# Mutating a nanobody against a CBS domain-containing protein

The target, a CBS domain-containing protein: MADFVREVMTPGVVAVRPDASLVEAAQLMRSQDIGDVVVADGQQVVGVLTDRDITVRAVADGDDPAVVSAESVCTRDPVLLAPDDPVGAAVALMRTHAVRRLPVVEDGLPVGMVSLGDLAEAQDPDSALAQISRAEPADRDAR

The starting nanobody, numbered sequentially along its chain: EVQLVESGGGLVQAGGSLRLSCVASGISIKNSSMAWYRQPPGNERDWVATIRPTLTIYADSVKGRFTVSRDNAKNTLYLQMNSLEPEDTATYYCWDSKEKIWGQGTLVTVSS

Backbone model:
């Protein structure tokens, strides 16, 4: 039974510099098969950038993703977890802020990421959400 | 030596109130992230509430009924429990993130 975020998180973060283009961010999302990246300035989290943010906040406005920066589009000052936060607190924060992933930060440094699926598997591996999370995108995996 | 000592548990009737204390020694709780957990008889330990310097977070089952606070002068964390229900019966533990230690617990029994 996992009590703490460090026990369920995915260690390590996928990050871009604040001045990275949206193309660079999207390429990283594609190569890592993830829907978001951390925007970090060295050792400090600036924000979180999602594939939805790129579509809704840049593409929808006709912006050129080759020149628009990650920091100009990201969600700044995101809600953060600490490694020793209780798993229940992570669930509560995800619900309150309507997010499915939260960065984990220790001493100002991003050290991991927690997804809703990670929490479901750790708390109730037989739940519908845990089962859906384990299935992962079947059409991608079927290739 | 760093220790957390809970007190204030006891028998209370449904609908009643109780305040638990967690006195810390050997460490300052000022600006620490601390939490309350509870373990119902025969069940796993459940998270109740967390207090961080800028944020207080409650489990859904206690939100609106329980309040966490701290008194830095007494180096004490409190859990005010109102509108108690039999399902709140448990041993309550405090936890400190700085030293990663648990208290020994205090038993709360809510009778119908």
């Amino acid at each position: 039974m996992a009590d703490f975020v460090r026990e369920v998180m995915t260690p390590g973060v996928v990050a871009v510099r604040p001045d990275a283009s949206l193309v660079e961010a999207a390429q990283l999302m594609r190569s890592q098969d993830i829907g978001d990246v951390v925007v970090a300035d060295g050792q400090q989290v600036v924000g979180v950038l999602t594939d939805r943010d790129i579509t809704v906040r840049a593409v929808a406005d006709g912006d050129d993703p080759a020149v628009v920066s990650a920091e100009s589009v990201c969600t700044r000052d995101p809600v953060l977890l600490a490694p020793d936060d209780p798993v229940g607190a992570a669930v509560a924060l995800m619900r309150t802020h309507a997010v499915r992933r939260l960065p984990v930060v220790e001493d100002g440094l991003p050290v991991g990421m927690v997804s809703l699926g990670d929490l479901a598997e750790a708390q109730d591996p037989d739940s519908a959400l845990a089962q859906i999370s384990r299935a992962e995108p079947a059409d991608r995996d079927a290739r | 030596e760093v220790q957390l000592v809970e007190s204030g548990g006891g028998l209370v009737q449904a609908g009643g109130s109780l305040r638990l204390s967690c006195v810390a020694s050997g460490i300052s709780i000022k600006n620490s992230s601390m939490a309350w957990y509870r373990q119902p008889p025969g069940n796993e330990r459940d998270w109740v509430a967390t207090i961080r310097p800028t944020l207080t977070i409650y489990a859904d089952s206690v939100k609106g009924r329980f309040t966490v606070s701290r008194d830095n002068a007494k180096n004490t964390l409190y859990l005010q429990m109102n509108s108690l229900e039999p399902e709140d019966t448990a041993t309550y533990y405090c936890w400190d993130s700085k030293e990663k230690i648990w208290g020994q617990g205090t038993l709360v029994t809510v009778s119908s």

All structures and binding effects here are predictions rather than measurements, and they may be mistaken.

## Design 1: serine in place of Thr50, tryptophan in place of Ile57

Q: In the binder's CDR2, Thr50 grazes the target's Pro86 and Ala89, while Ile57 rests against target Leu93. Would the binder be expected to bind better or worse with serine at 50 and tryptophan at 57?

A: Worse, apparently. No reliable binding pose emerges. Tryptophan may be too bulky beside the target's helix, but the two mutations cannot be judged separately. The starting sequence remains the working design.

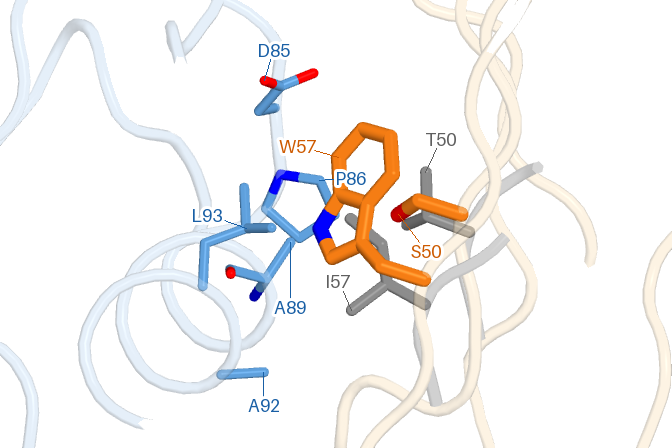
Ser50 and Trp57 near target Pro86, Ala89 and Leu93, with old side chains gray, new ones orange and target residues blue. Each close-up shows one of several predicted models, with close polar atoms joined by dashes; a bond that most other predictions lack is treated as absent in the text.

## Design 2: lysine in place of Trp95

Q: Trp95, in the binder's CDR3, lies against target Phe4. Is the lysine variant predicted to improve on the working design?

A: No, the two are roughly equal. Lysine also reaches Phe4, so its long hydrocarbon stem may stand in for the ring. Trp95 stays.

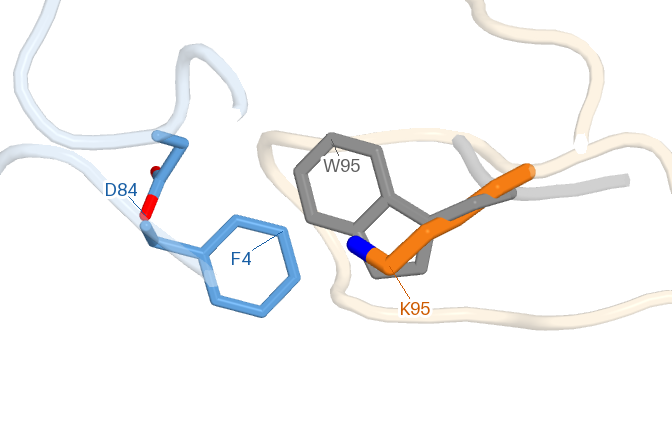
Lysine in place of Trp95, with target Phe4 and Asp84.

## Design 3: tyrosine in place of Ile57

Q: The binder's Ile57 makes a nonpolar contact with target Leu93. Is modelled binding better with tyrosine there, or not?

A: It is worse, and the binder has no dependable placement. This mutation comes alone, so position 57 itself matters; a broad ring probably fits less well than compact isoleucine. Tyrosine is dropped.

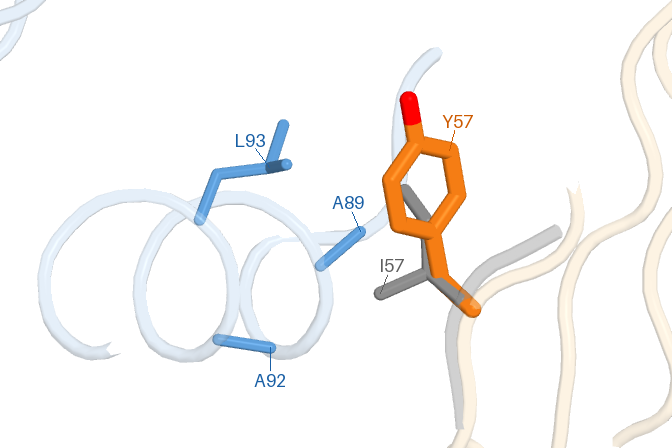
Tyrosine in place of Ile57, laid onto the earlier pose beside target Ala89, Ala92 and Leu93.

## Design 4: serine in place of Arg52, phenylalanine in place of Trp95

Q: The binder's Arg52, in CDR2, forms a salt bridge with target Asp85, and its Trp95 meets target Phe4. Were it to carry serine and phenylalanine instead, how would it fare in the predictions?

A: Likely worse than the working design, with no trustworthy pose. Serine has neither the reach nor the charge for the salt bridge, a plausible cause, though phenylalanine may contribute. Neither is kept.

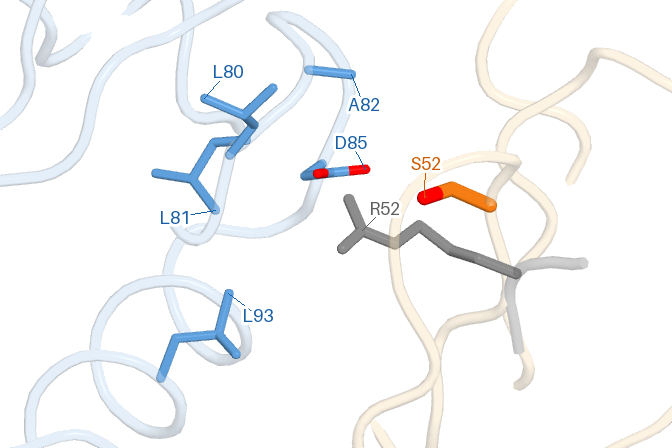
Serine in place of Arg52, with target Leu80, Ala82 and Asp85.

## Design 5: histidine in place of Ile57

Q: How is the computed favourability of binding affected when histidine replaces the binder's Ile57, the partner of target Leu93?

A: It is about unchanged, but the binder adopts a different pose, with His57 against target Gly12. The tie therefore does not show that histidine suits the surface around Leu93. Ile57 stays.

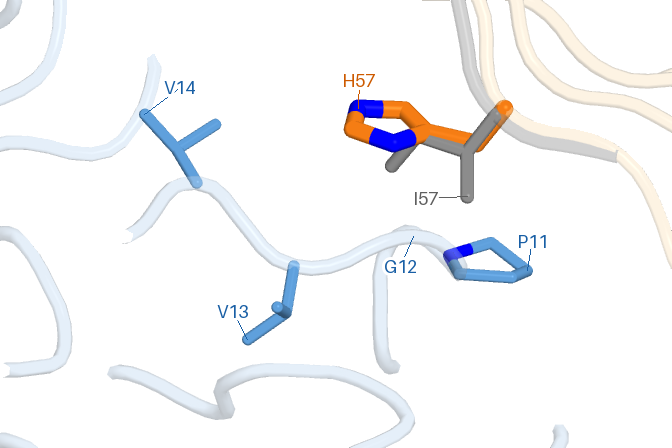
Histidine in place of Ile57 near target Pro11, Gly12 and Val13, with the old binder laid onto the new pose.

## Design 6: threonine in place of Leu55

Q: Leu55, in the binder's CDR2, just brushes target Leu93. If the working design acquires threonine here, which way does predicted binding move?

A: Probably nowhere. Threonine makes no lasting contact with the target, and the light touch it gives up seems to be worth little at this stage. Leu55 stays.

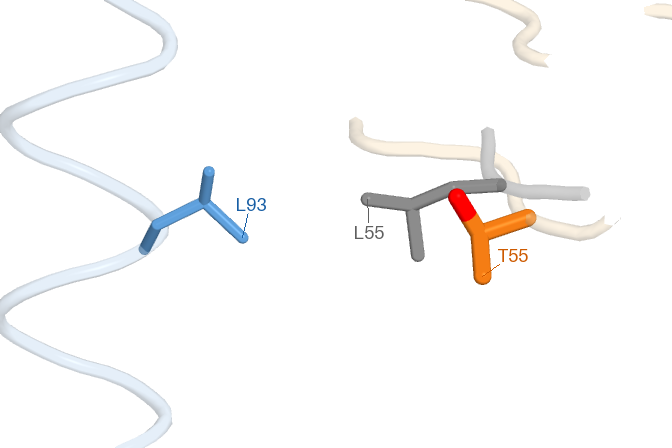
Threonine in place of Leu55, with target Leu93.

## Design 7: phenylalanine in place of Tyr58, aspartate in place of Ser97

Q: The binder's Tyr58 (CDR2) skims target Ala92, and its Ser97 (CDR3) skims target Asp84. Should it bind better or worse in the model with phenylalanine at 58 and aspartate at 97?

A: Neither; it should be similar. Phe58 has no stable contact, and Asp97 sits near the like charges of target Asp84 and Asp85. The binder's Trp47 also loses target Ala92, and its Trp95 loses Phe4. These changes look unfavourable, so they do not explain the tie. Neither mutation is adopted.

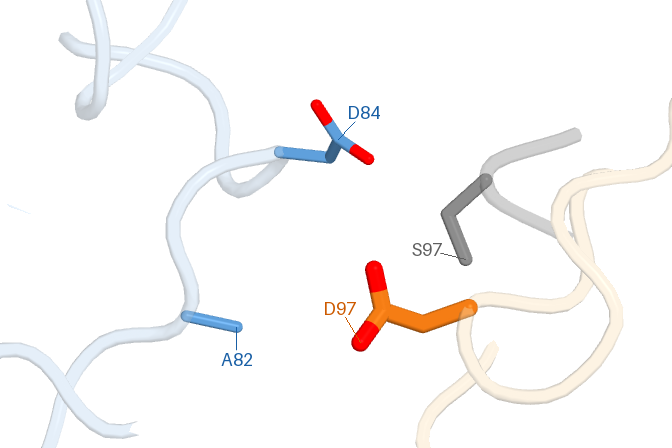
Aspartate in place of Ser97, with target Ala82 and Asp84.

## Design 8: phenylalanine in place of Thr50, leucine in place of Arg52

Q: The binder's Thr50 lightly meets target Pro86 and Ala89, and its Arg52 pairs with target Asp85. Is a variant with phenylalanine at 50 and leucine at 52 predicted to be an improvement?

A: No, it is a step backward, and its placement is uncertain. As in design 4, the charge facing Asp85 is gone, which suggests that arginine matters. Crowding by Phe50 could also be responsible. Both are discarded.

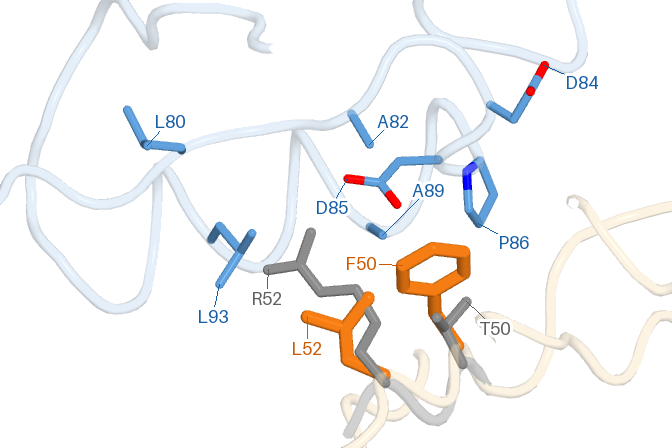
Phe50 and Leu52, laid onto the earlier pose near target Asp85, Pro86 and Ala89.

## Design 9: proline in place of Ile57

Q: With proline replacing the binder's Ile57, which leans on target Leu93, is binding expected to be better, or not?

A: It is worse, and no convincing pose is found. Proline has less reach and restricts the backbone, so it may disturb the shape of CDR2. Avoiding bulk is apparently not enough here, and Ile57 stays.

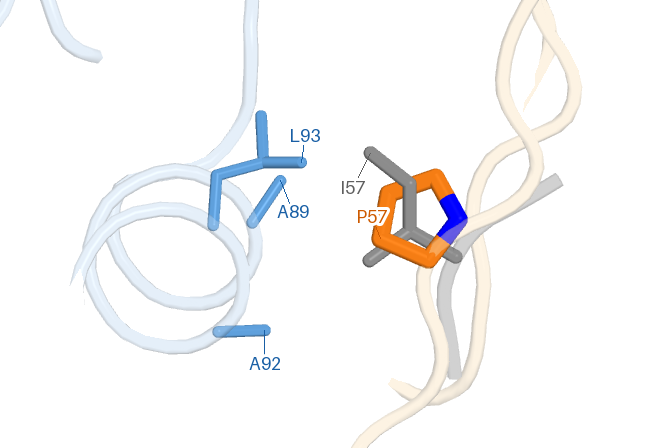
Proline in place of Ile57, with target Ala89, Ala92 and Leu93.

## Design 10: aspartate in place of Thr54, alanine in place of Ser97

Q: Thr54, in the binder's CDR2, has no regular target partner, and its Ser97 grazes target Asp84. Were the binder to carry aspartate at 54 and alanine at 97, how would its predicted binding compare?

A: Likely far better than the working design's. Yet Asp54 has no regular partner either, Ala97 still only grazes Asp84, and the binder's framework Tyr37 loses its contact with target Pro86. The contacts do not explain the gain, and neither mutation can be credited alone. Both enter the working design.

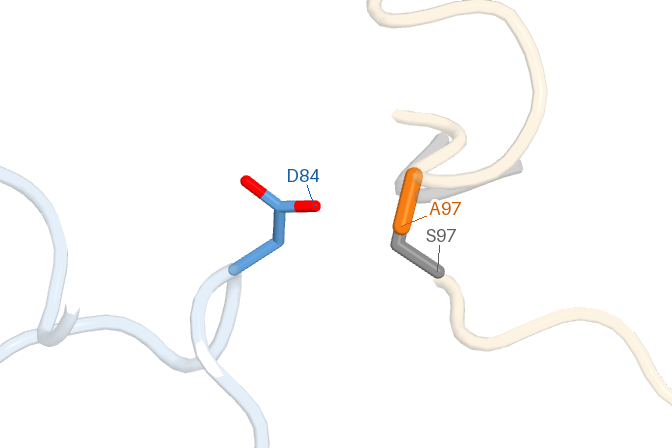
Alanine in place of Ser97, with target Asp84.

## Design 11: asparagine in place of Leu55

Q: In the updated working design, the binder's Leu55 sits firmly against target Leu93. How does asparagine here affect the computed favourability of binding?

A: It goes down. Asn55 only brushes Leu93; the binder's Tyr37 regains target Pro86, but its Arg52 loses close packing against target Asp85. A polar amide probably suits a leucine neighbour poorly. Threonine's earlier tie comes from a background where this contact is only faint. Leu55 stays.

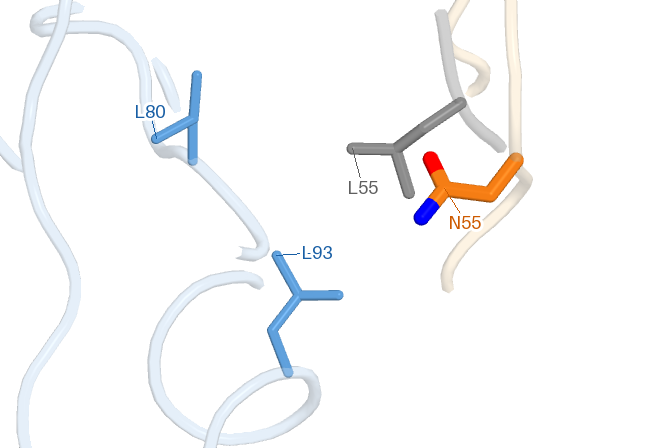
Asparagine in place of Leu55, with target Leu80 and Leu93.

## Design 12: lysine in place of Asn31

Q: Asn31, in the binder's CDR1, makes no persistent contact with the target. If it becomes lysine, which way does modelled binding move?

A: It most likely stays flat. Lysine finds no partner either, and its charge is presumably too far from the target's acidic residues to help. Asn31 stays.

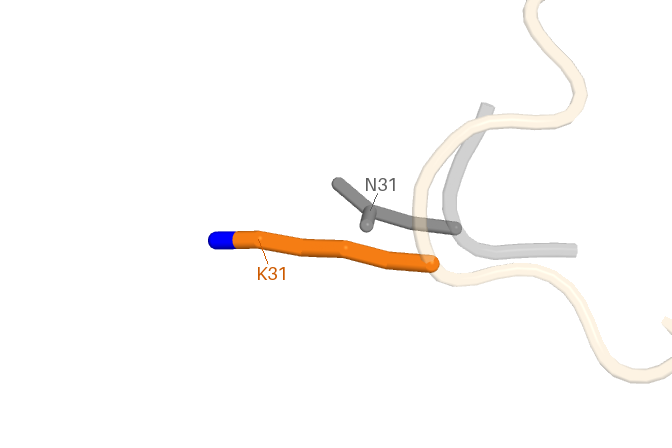
Lysine in place of Asn31, with no target residue close enough to be drawn.

## Design 13: leucine in place of Tyr58

Q: The binder's Tyr58 makes glancing contact with target Ala92. Would predicted binding be better or worse with leucine?

A: Neither; it should be similar. Leucine, like phenylalanine in design 7, keeps no consistent hold on the target, which suggests that this position is peripheral. Tyr58 stays.

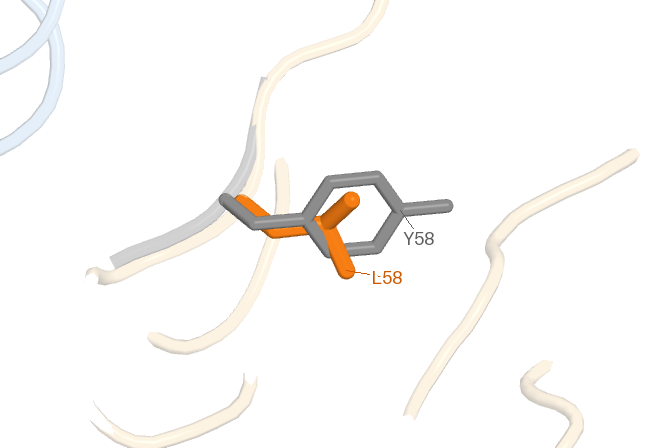
Leucine in place of Tyr58, with no target residue near enough to be drawn.

## Design 14: isoleucine in place of Leu55

Q: The binder's Leu55 nestles against target Leu93. Is the isoleucine variant predicted to improve on the working design?

A: Yes, it is an improvement, although Ile55 touches Leu93 only lightly. Asparagine does the same and fares worse, so contact alone does not explain it. Isoleucine may help by staying nonpolar while its branching steadies the loop. It joins the working design.

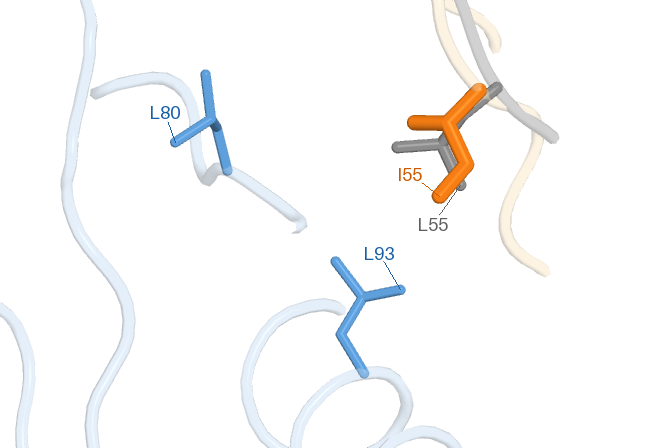
Isoleucine in place of Leu55, with target Leu80 and Leu93.

## Design 15: histidine in place of Ser33

Q: Ser33, in the binder's CDR1, only just reaches target Asp85. Is computed binding better with histidine, or not?

A: Better, yes. His33 lies against target Asp84 and Asp85 and hydrogen-bonds to Asp85, while the binder's Trp95 gives up a contact with Asp84. A larger side chain that can donate a hydrogen bond probably complements this acidic loop better than short serine. His33 is carried forward.

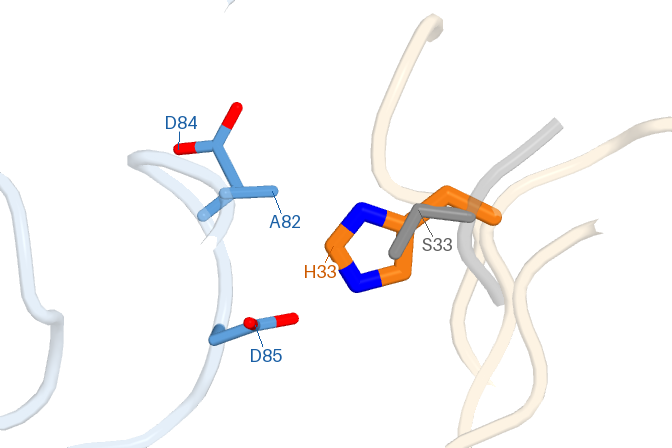
Histidine in place of Ser33, with target Ala82, Asp84 and Asp85.

## Design 16: phenylalanine in place of Ile57

Q: The binder's Ile57 now rests on both Ala89 and Leu93 of the target. Were it phenylalanine, how would the binder be expected to fare?

A: Likely far worse than the working design. Phe57 touches the same residues, so lost partners are not the explanation. Together with tyrosine and tryptophan, it suggests that a flat ring fits this helix face poorly. Ile57 stays.

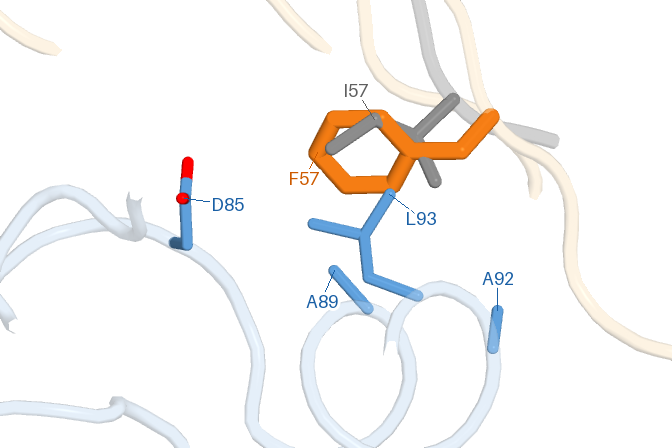
Phenylalanine in place of Ile57, with target Ala89, Ala92 and Leu93.

## What the target wants

The best overall is design 15, carrying His33, Asp54, Ile55 and Ala97. It is predicted to bind far better than the starting nanobody, with moderate confidence in the modelled interface.

Its sequence: EVQLVESGGGLVQAGGSLRLSCVASGISIKNSHMAWYRQPPGNERDWVATIRPDITIYADSVKGRFTVSRDNAKNTLYLQMNSLEPEDTATYYCWDAKEKIWGQGTLVTVSS

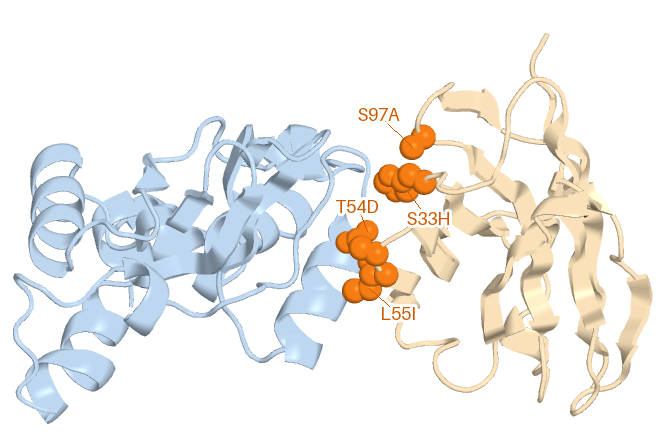
The whole final complex, with the target pale blue, the binder pale orange and the side chains that differ from the start as orange spheres.

At the target's acidic loop, the predictions favor positive charges and hydrogen-bond donors. The binder's Arg52 forms a salt bridge with Asp85 and hydrogen-bonds to the backbone of Leu80, His33 hydrogen-bonds to Asp85, and Lys100 pairs with Asp84 despite lying near the target's positive Arg6.

Along the target's helix, they favor branched aliphatic side chains: Ile57 against Ala89 and Leu93, with Ile55 alongside. The binder's framework Trp47 covers target Pro86, Gly88 and Ala89, and its Asp60 pairs with target Arg95, though neither is tested by mutation. Trp95 meets target Phe4, where lysine does about as well. Asp54 and Ala97 are best kept together, since their benefit is seen only as a pair, while positions 31 and 58 appear tolerant.

The predictions argue against aromatic rings or proline at binder position 57 and against asparagine at 55. They also discourage removing Arg52, although both variants that do so carry a second mutation.